The starting design was a 121-residue nanobody (VHH) directed at a pentapeptide repeat-containing protein from Anaerolineae. Predicted structures and interface assessments, rather than measurements, underlie every contact and outcome described here.

Target: MTVDEFLDKYYEGENNFEGVDLSGQNLEGLRLTDLNFSGANFAGANLEGAFLEGANLTNANLSGANLRGAELDRTNLTGANTAGANFDGAFFSSTIMPDGSVK

Starting design: QVQLVESGGGLVQAGGSLRLSCAASGFTSSIYATRWYRQAPGKEREWVAAILDINGGTYYADSVKGRFTISRDNAKNTVYLQMNSLKPEDTAVYYCNVELQRRLGRFEDYWGQGTQVTVSA

With each chain numbered sequentially, the binder's Arg35, Trp47, Ala50, Leu52 and Tyr59 surrounded Tyr11 on a target helix, and its Lys65 formed a salt bridge with Asp8. Along the target's loops, the binder's Ile54 met Gly29, Tyr32 lay against Leu30 and Arg31, and Glu99 paired with Arg31. Gln101 and Phe107 of CDR3 rested on the target's Phe51.

## Mutant 1

The Y59F/E99Y variant was predicted to lose affinity. Tyr59 in CDR2 had covered the target's Asp4, Leu7 and Tyr11, while Glu99 in CDR3 had countered the charge of Arg31. The replacements removed a hydroxyl and a negative charge. The mutant could not be placed reliably, and neither change could be blamed individually.

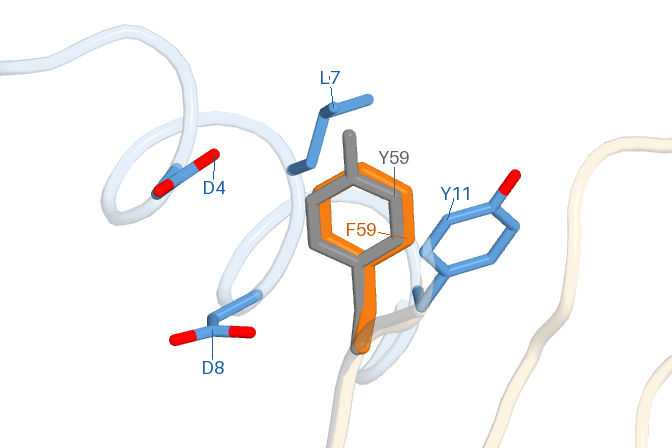
Y59F laid onto the earlier pose, with the old side chain gray, the new one orange and target Asp4, Leu7, Asp8 and Tyr11 blue. In every panel, a dashed line is a polar contact in that particular model; the text counts only contacts that most of the models share.

## Mutant 2

Y32N/E99D made the binder hold less tightly in the prediction. Tyr32 in CDR1 had hydrogen-bonded to the backbone of the target's Arg31, whose side chain paired with Glu99. Both new residues were shorter and may have lacked the necessary reach, although no dependable pose emerged.

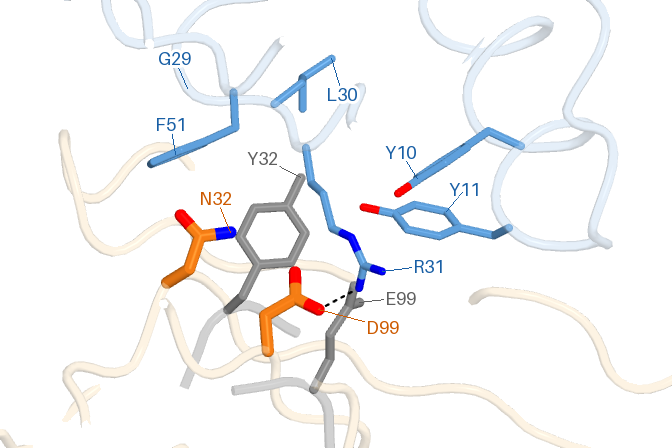
Y32N/E99D near target Tyr11, Leu30, Arg31 and Phe51.

## Mutant 3

A50F/D109K was flagged as probably looser than the running best. Ala50 in CDR2 had sat against the target's Tyr11, and Asp109 in CDR3 had grazed Arg31. The pose was uncertain, but a bulky ring could have crowded Tyr11, and lysine could have repelled Arg31.

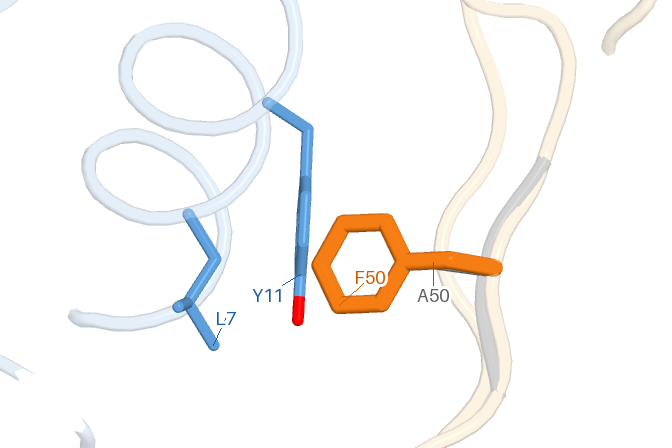
A50F laid onto the earlier pose beside target Leu7 and Tyr11.

## Mutant 4

When R35F/F107Y was introduced, predicted affinity fell. Arg35 in CDR1 had leaned on the target's Tyr11, and Phe107 on Arg31 and Phe51. Arginine's flat, charged end suits aromatic neighbors, so its loss may have mattered, as may the hydroxyl added at 107. No reliable pose was available to distinguish these explanations.

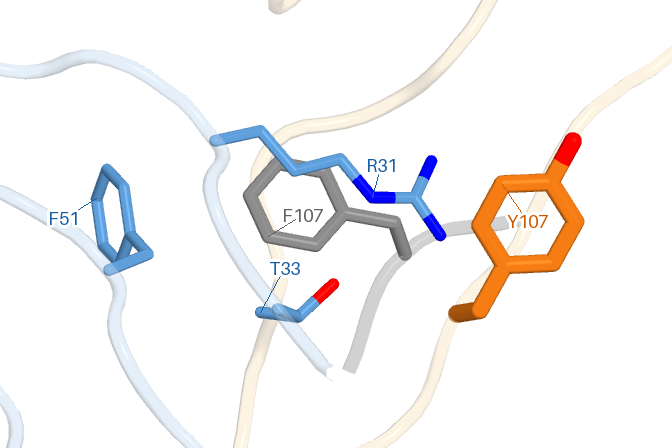
F107Y laid onto the earlier pose beside target Arg31, Thr33 and Phe51.

## Mutant 5

Y32K/E99R was computed to be strongly affinity-reducing. Two binder residues that had held the target's Arg31 became positively charged like it. Repulsion, added to the loss of the ring and salt bridge, plausibly explained why the complex had no well-defined arrangement.

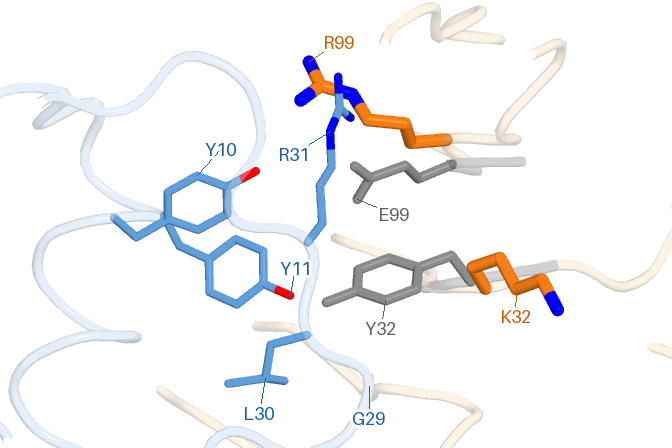
Y32K/E99R near target Tyr11, Leu30 and Arg31.

## Mutant 6

The Y32Q/G105R variant was expected to bind more weakly. Glutamine could still form hydrogen bonds but lacked the ring that had covered the target's Leu30 and Arg31. Gly105 in CDR3 had only skimmed the target's Thr33, Glu53 and Glu71, and neither new side chain could be located with confidence.

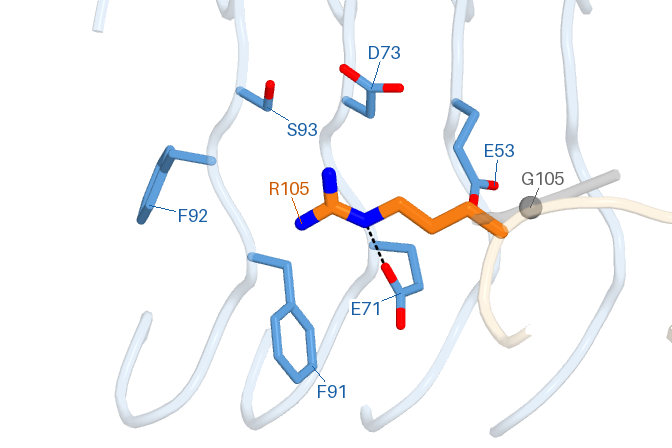
G105R near target Glu53, Glu71, Asp73 and Phe91.

## Mutant 7

G105R alone left predicted binding about as before. Arg105 reached the target's Glu71 and Phe91 and formed a salt bridge with the glutamate, so the new contacts brought no evident benefit. The result pointed to Y32Q as the likely liability in the preceding mutant.

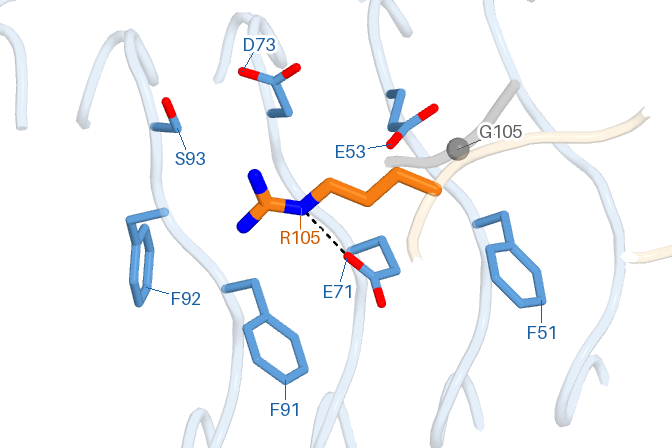
G105R near target Glu53, Glu71 and Phe91.

## Mutant 8

Q101L/L104R was flagged as probably tighter than the running best. Leu101 kept the contact with the target's Phe51 and offered the ring a nonpolar partner. Further along CDR3, Leu104 had only brushed the target's Glu53 and Glu71, whereas Arg104 lay against Glu71 and Phe91 and made a salt bridge with the former. Either replacement could have contributed, and both were carried forward.

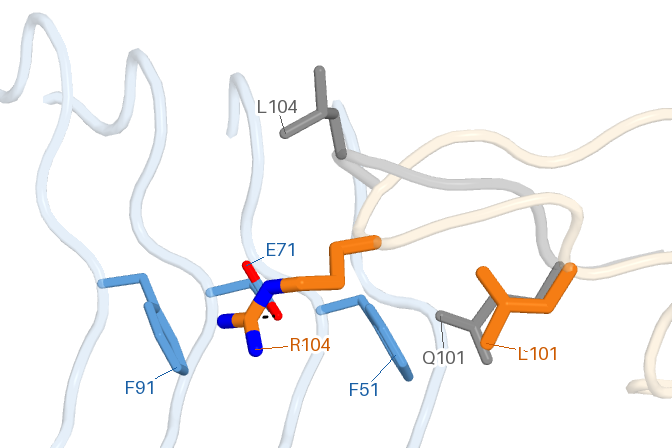
Q101L/L104R with target Phe51, Glu71 and Phe91.

## Mutant 9

With Y32T/R104E in place, modelled affinity dropped. Thr32 failed to maintain the contacts with the target's Leu30 and Arg31. Glu104 likewise lost touch with Glu71 and Phe91, as might be expected of an acid facing another acid. The binder's Arg35 also came close to the similarly charged Arg31 of the target.

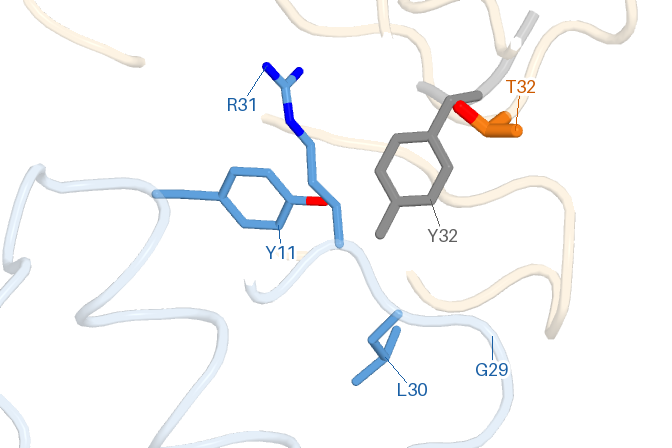
Y32T near target Tyr11, Gly29, Leu30 and Arg31.

## Mutant 10

Y32D was predicted to be strongly affinity-reducing and gave no trustworthy pose. This single replacement isolated the importance of Tyr32. Although aspartate might have attracted the target's Arg31, charge apparently could not substitute for the ring's broad contact and the backbone hydrogen bond.

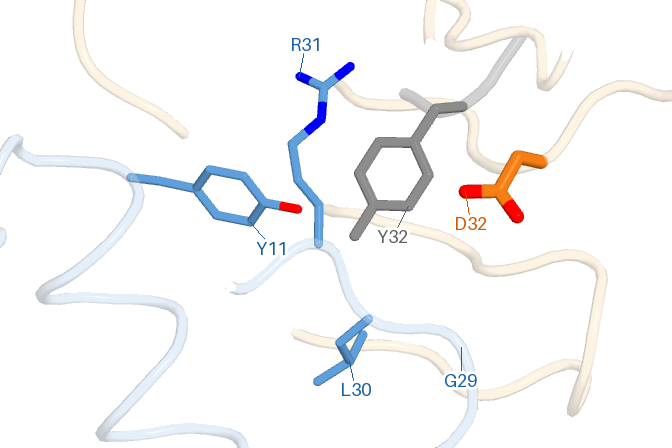
Y32D near target Tyr11, Gly29, Leu30 and Arg31.

## Mutant 11

The Y59K/G105K variant was predicted to lose much of its affinity. Lys59 removed the aromatic surface facing the target's helix, while Lys105 replaced a glycine that had glanced off the target's Phe51 and Glu53. Lysine may have been a poor partner for the target's Leu7 and Tyr11, but the paired changes and unresolved pose left this tentative.

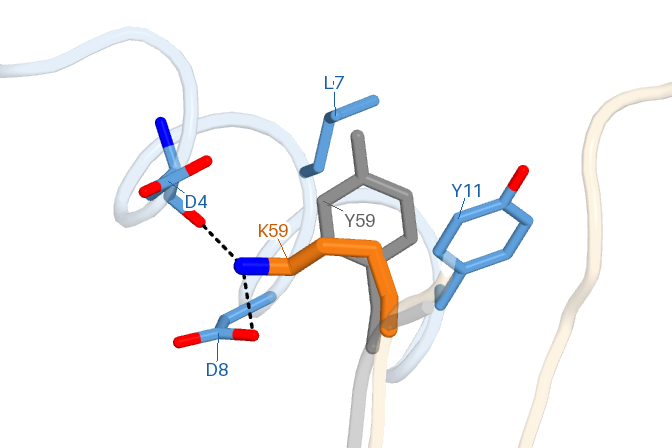
Y59K near target Asp4, Leu7, Asp8 and Tyr11.

## Mutant 12

A33D/G105R made the binder hold more tightly in the prediction. Asp33 in CDR1, like the alanine before it, made only marginal contact with the target's Tyr11. Arg105 formed salt bridges with both Glu53 and Glu71, a good match for this acidic patch. Elsewhere, the binder's Leu52 left Tyr11 and its Lys65 lost the bridge to Asp8.

G105R had been neutral in the starting design, so the gain may have reflected Asp33, the altered CDR3 or their combination. Both replacements joined the running best.

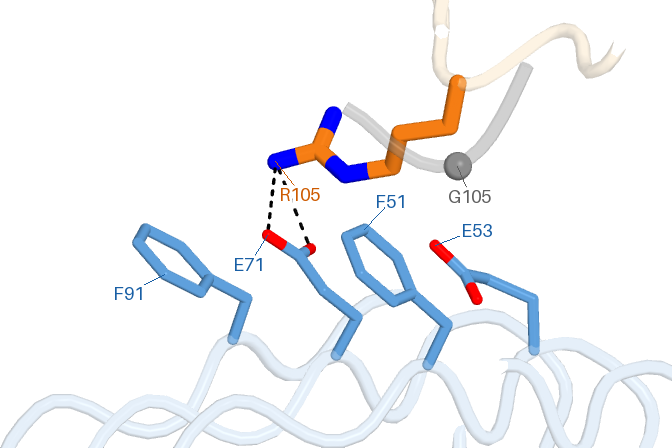
G105R with target Phe51, Glu53, Glu71 and Phe91.

## Mutant 13

D33E/Y59L was flagged as probably far looser than the running best. Tyr59 had by then been lying against the target's Val3, Asp4, Leu7 and Leu30. Leucine retained hydrophobicity but not the ring or hydroxyl, and the longer Glu33 may have fitted poorly beside the target's Tyr11. The pose was too uncertain to show which mattered.

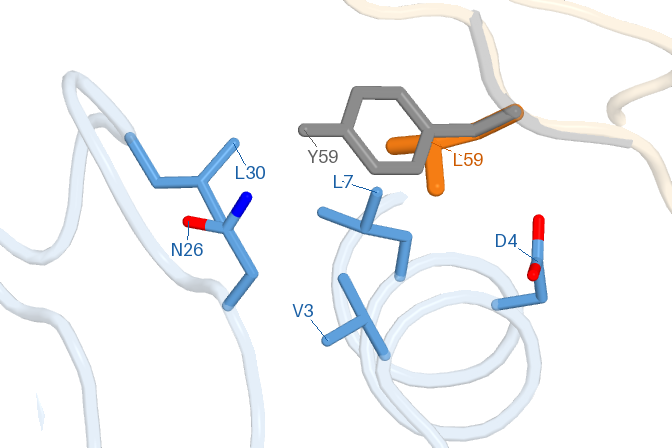
Y59L laid onto the earlier pose near target Val3, Asp4, Leu7 and Leu30.

## Mutant 14

When Y59V/F107D was introduced, predicted affinity fell sharply and no convincing pose remained. Valine was probably too small to cover the surface Tyr59 had occupied. Asp107 put a charge where a ring had met the target's Arg31 and Phe51, so two separate parts of the interface lost an aromatic partner.

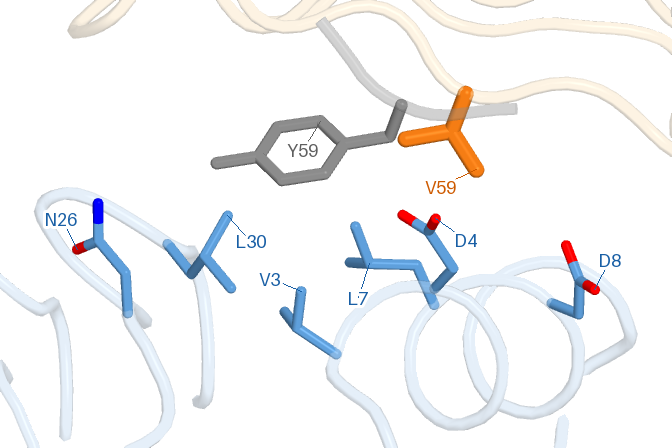
Y59V near target Val3, Asp4, Leu7 and Leu30.

## Mutant 15

R106K was computed to be affinity-enhancing. Neither arginine nor lysine at this CDR3 position made persistent contact with the target, so direct contacts did not explain the gain. The binder's Asp33 settled against Tyr11 and its Arg105 against Phe91, suggesting an indirect effect on loop placement. The replacement was retained.

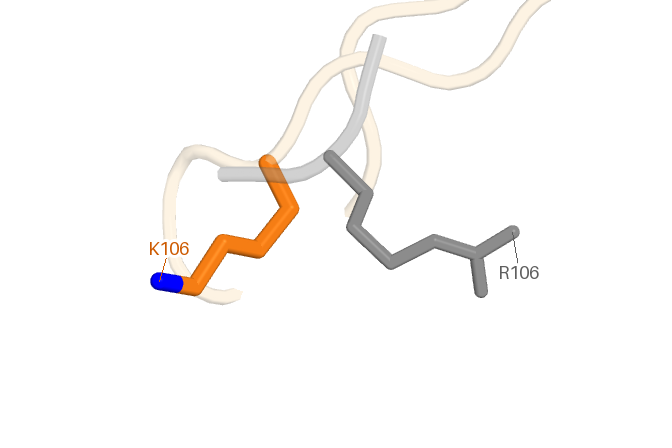
R106K, with no target residue close enough to be drawn.

## Mutant 16

The D53V/I54V variant was predicted to bind far more weakly. In CDR2, position 53 had no lasting target contact before or after, and the shorter Val54 only grazed the target's Gly29, against which isoleucine had rested. The binder also lost the contacts of Tyr32 with Leu30 and Asp33 with Tyr11, along with the hydrogen bond from Tyr59 to Asp4. These scattered losses suggested a change in loop shape or seating.

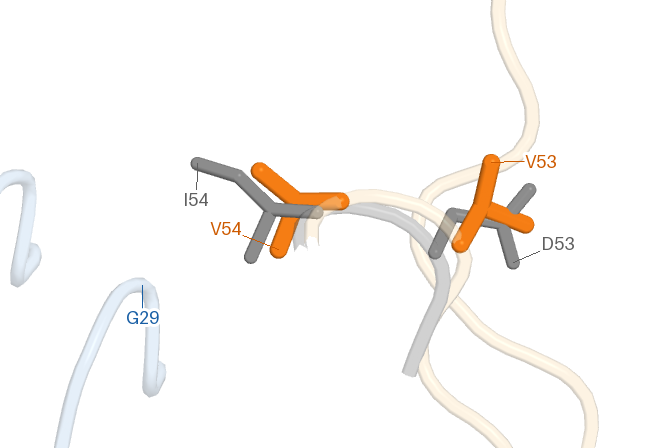
D53V/I54V near target Gly29, with the old binder laid onto the new pose.

## Final design

The best design was mutant 15, which carried A33D/Q101L/L104R/G105R/R106K and was predicted to bind far more tightly than the start.

Final design: QVQLVESGGGLVQAGGSLRLSCAASGFTSSIYDTRWYRQAPGKEREWVAAILDINGGTYYADSVKGRFTISRDNAKNTVYLQMNSLKPEDTAVYYCNVELLRRRRKFEDYWGQGTQVTVSA

Its interface was modelled with confidence. The binder's Asp33 hydrogen-bonded to Tyr11, and its Leu52 rested on Leu7. Arg105 contacted the target's Phe51 and Phe91 and formed a salt bridge with Glu71, while Arg104 no longer featured in the interface. One potentially unfavorable pairing was present, between the binder's Asp62 and the target's Glu12.

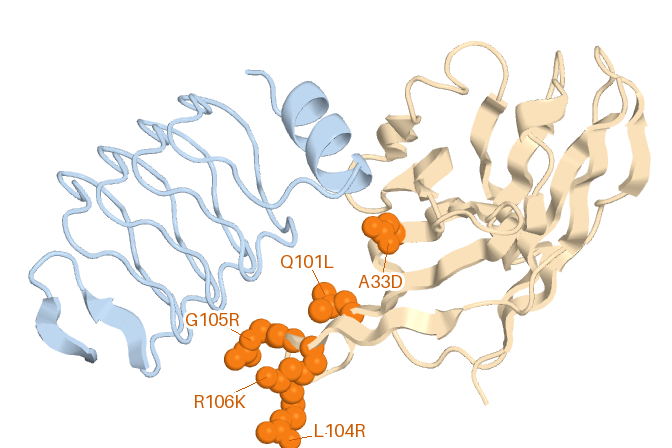
The final complex, with the target pale blue, the binder pale orange and side chains that differ from the start shown as orange spheres.

## What the predictions favored

At the target's helix, the predictions favored tyrosine at binder position 59, covering Leu7 and hydrogen-bonding to Asp4, with Asp33, Arg35, Trp47 and a small residue at 50 around Tyr11. At the target's Leu30 and Arg31, they favored Tyr32, supported by the salt bridge from Glu99. The target's Phe51 was suited by nonpolar Leu101 and Phe107, and its Glu71 and Phe91 by a CDR3 arginine, although that contact alone did not ensure a gain. Lysine was preferred to arginine at binder position 106.

The clearest change to avoid was loss of Tyr32. Evidence from paired replacements also argued against replacing Tyr59 or Glu99, altering Asp53 and Ile54 together, adding positive charge near the target's Arg31, or facing its Glu71 with another acid.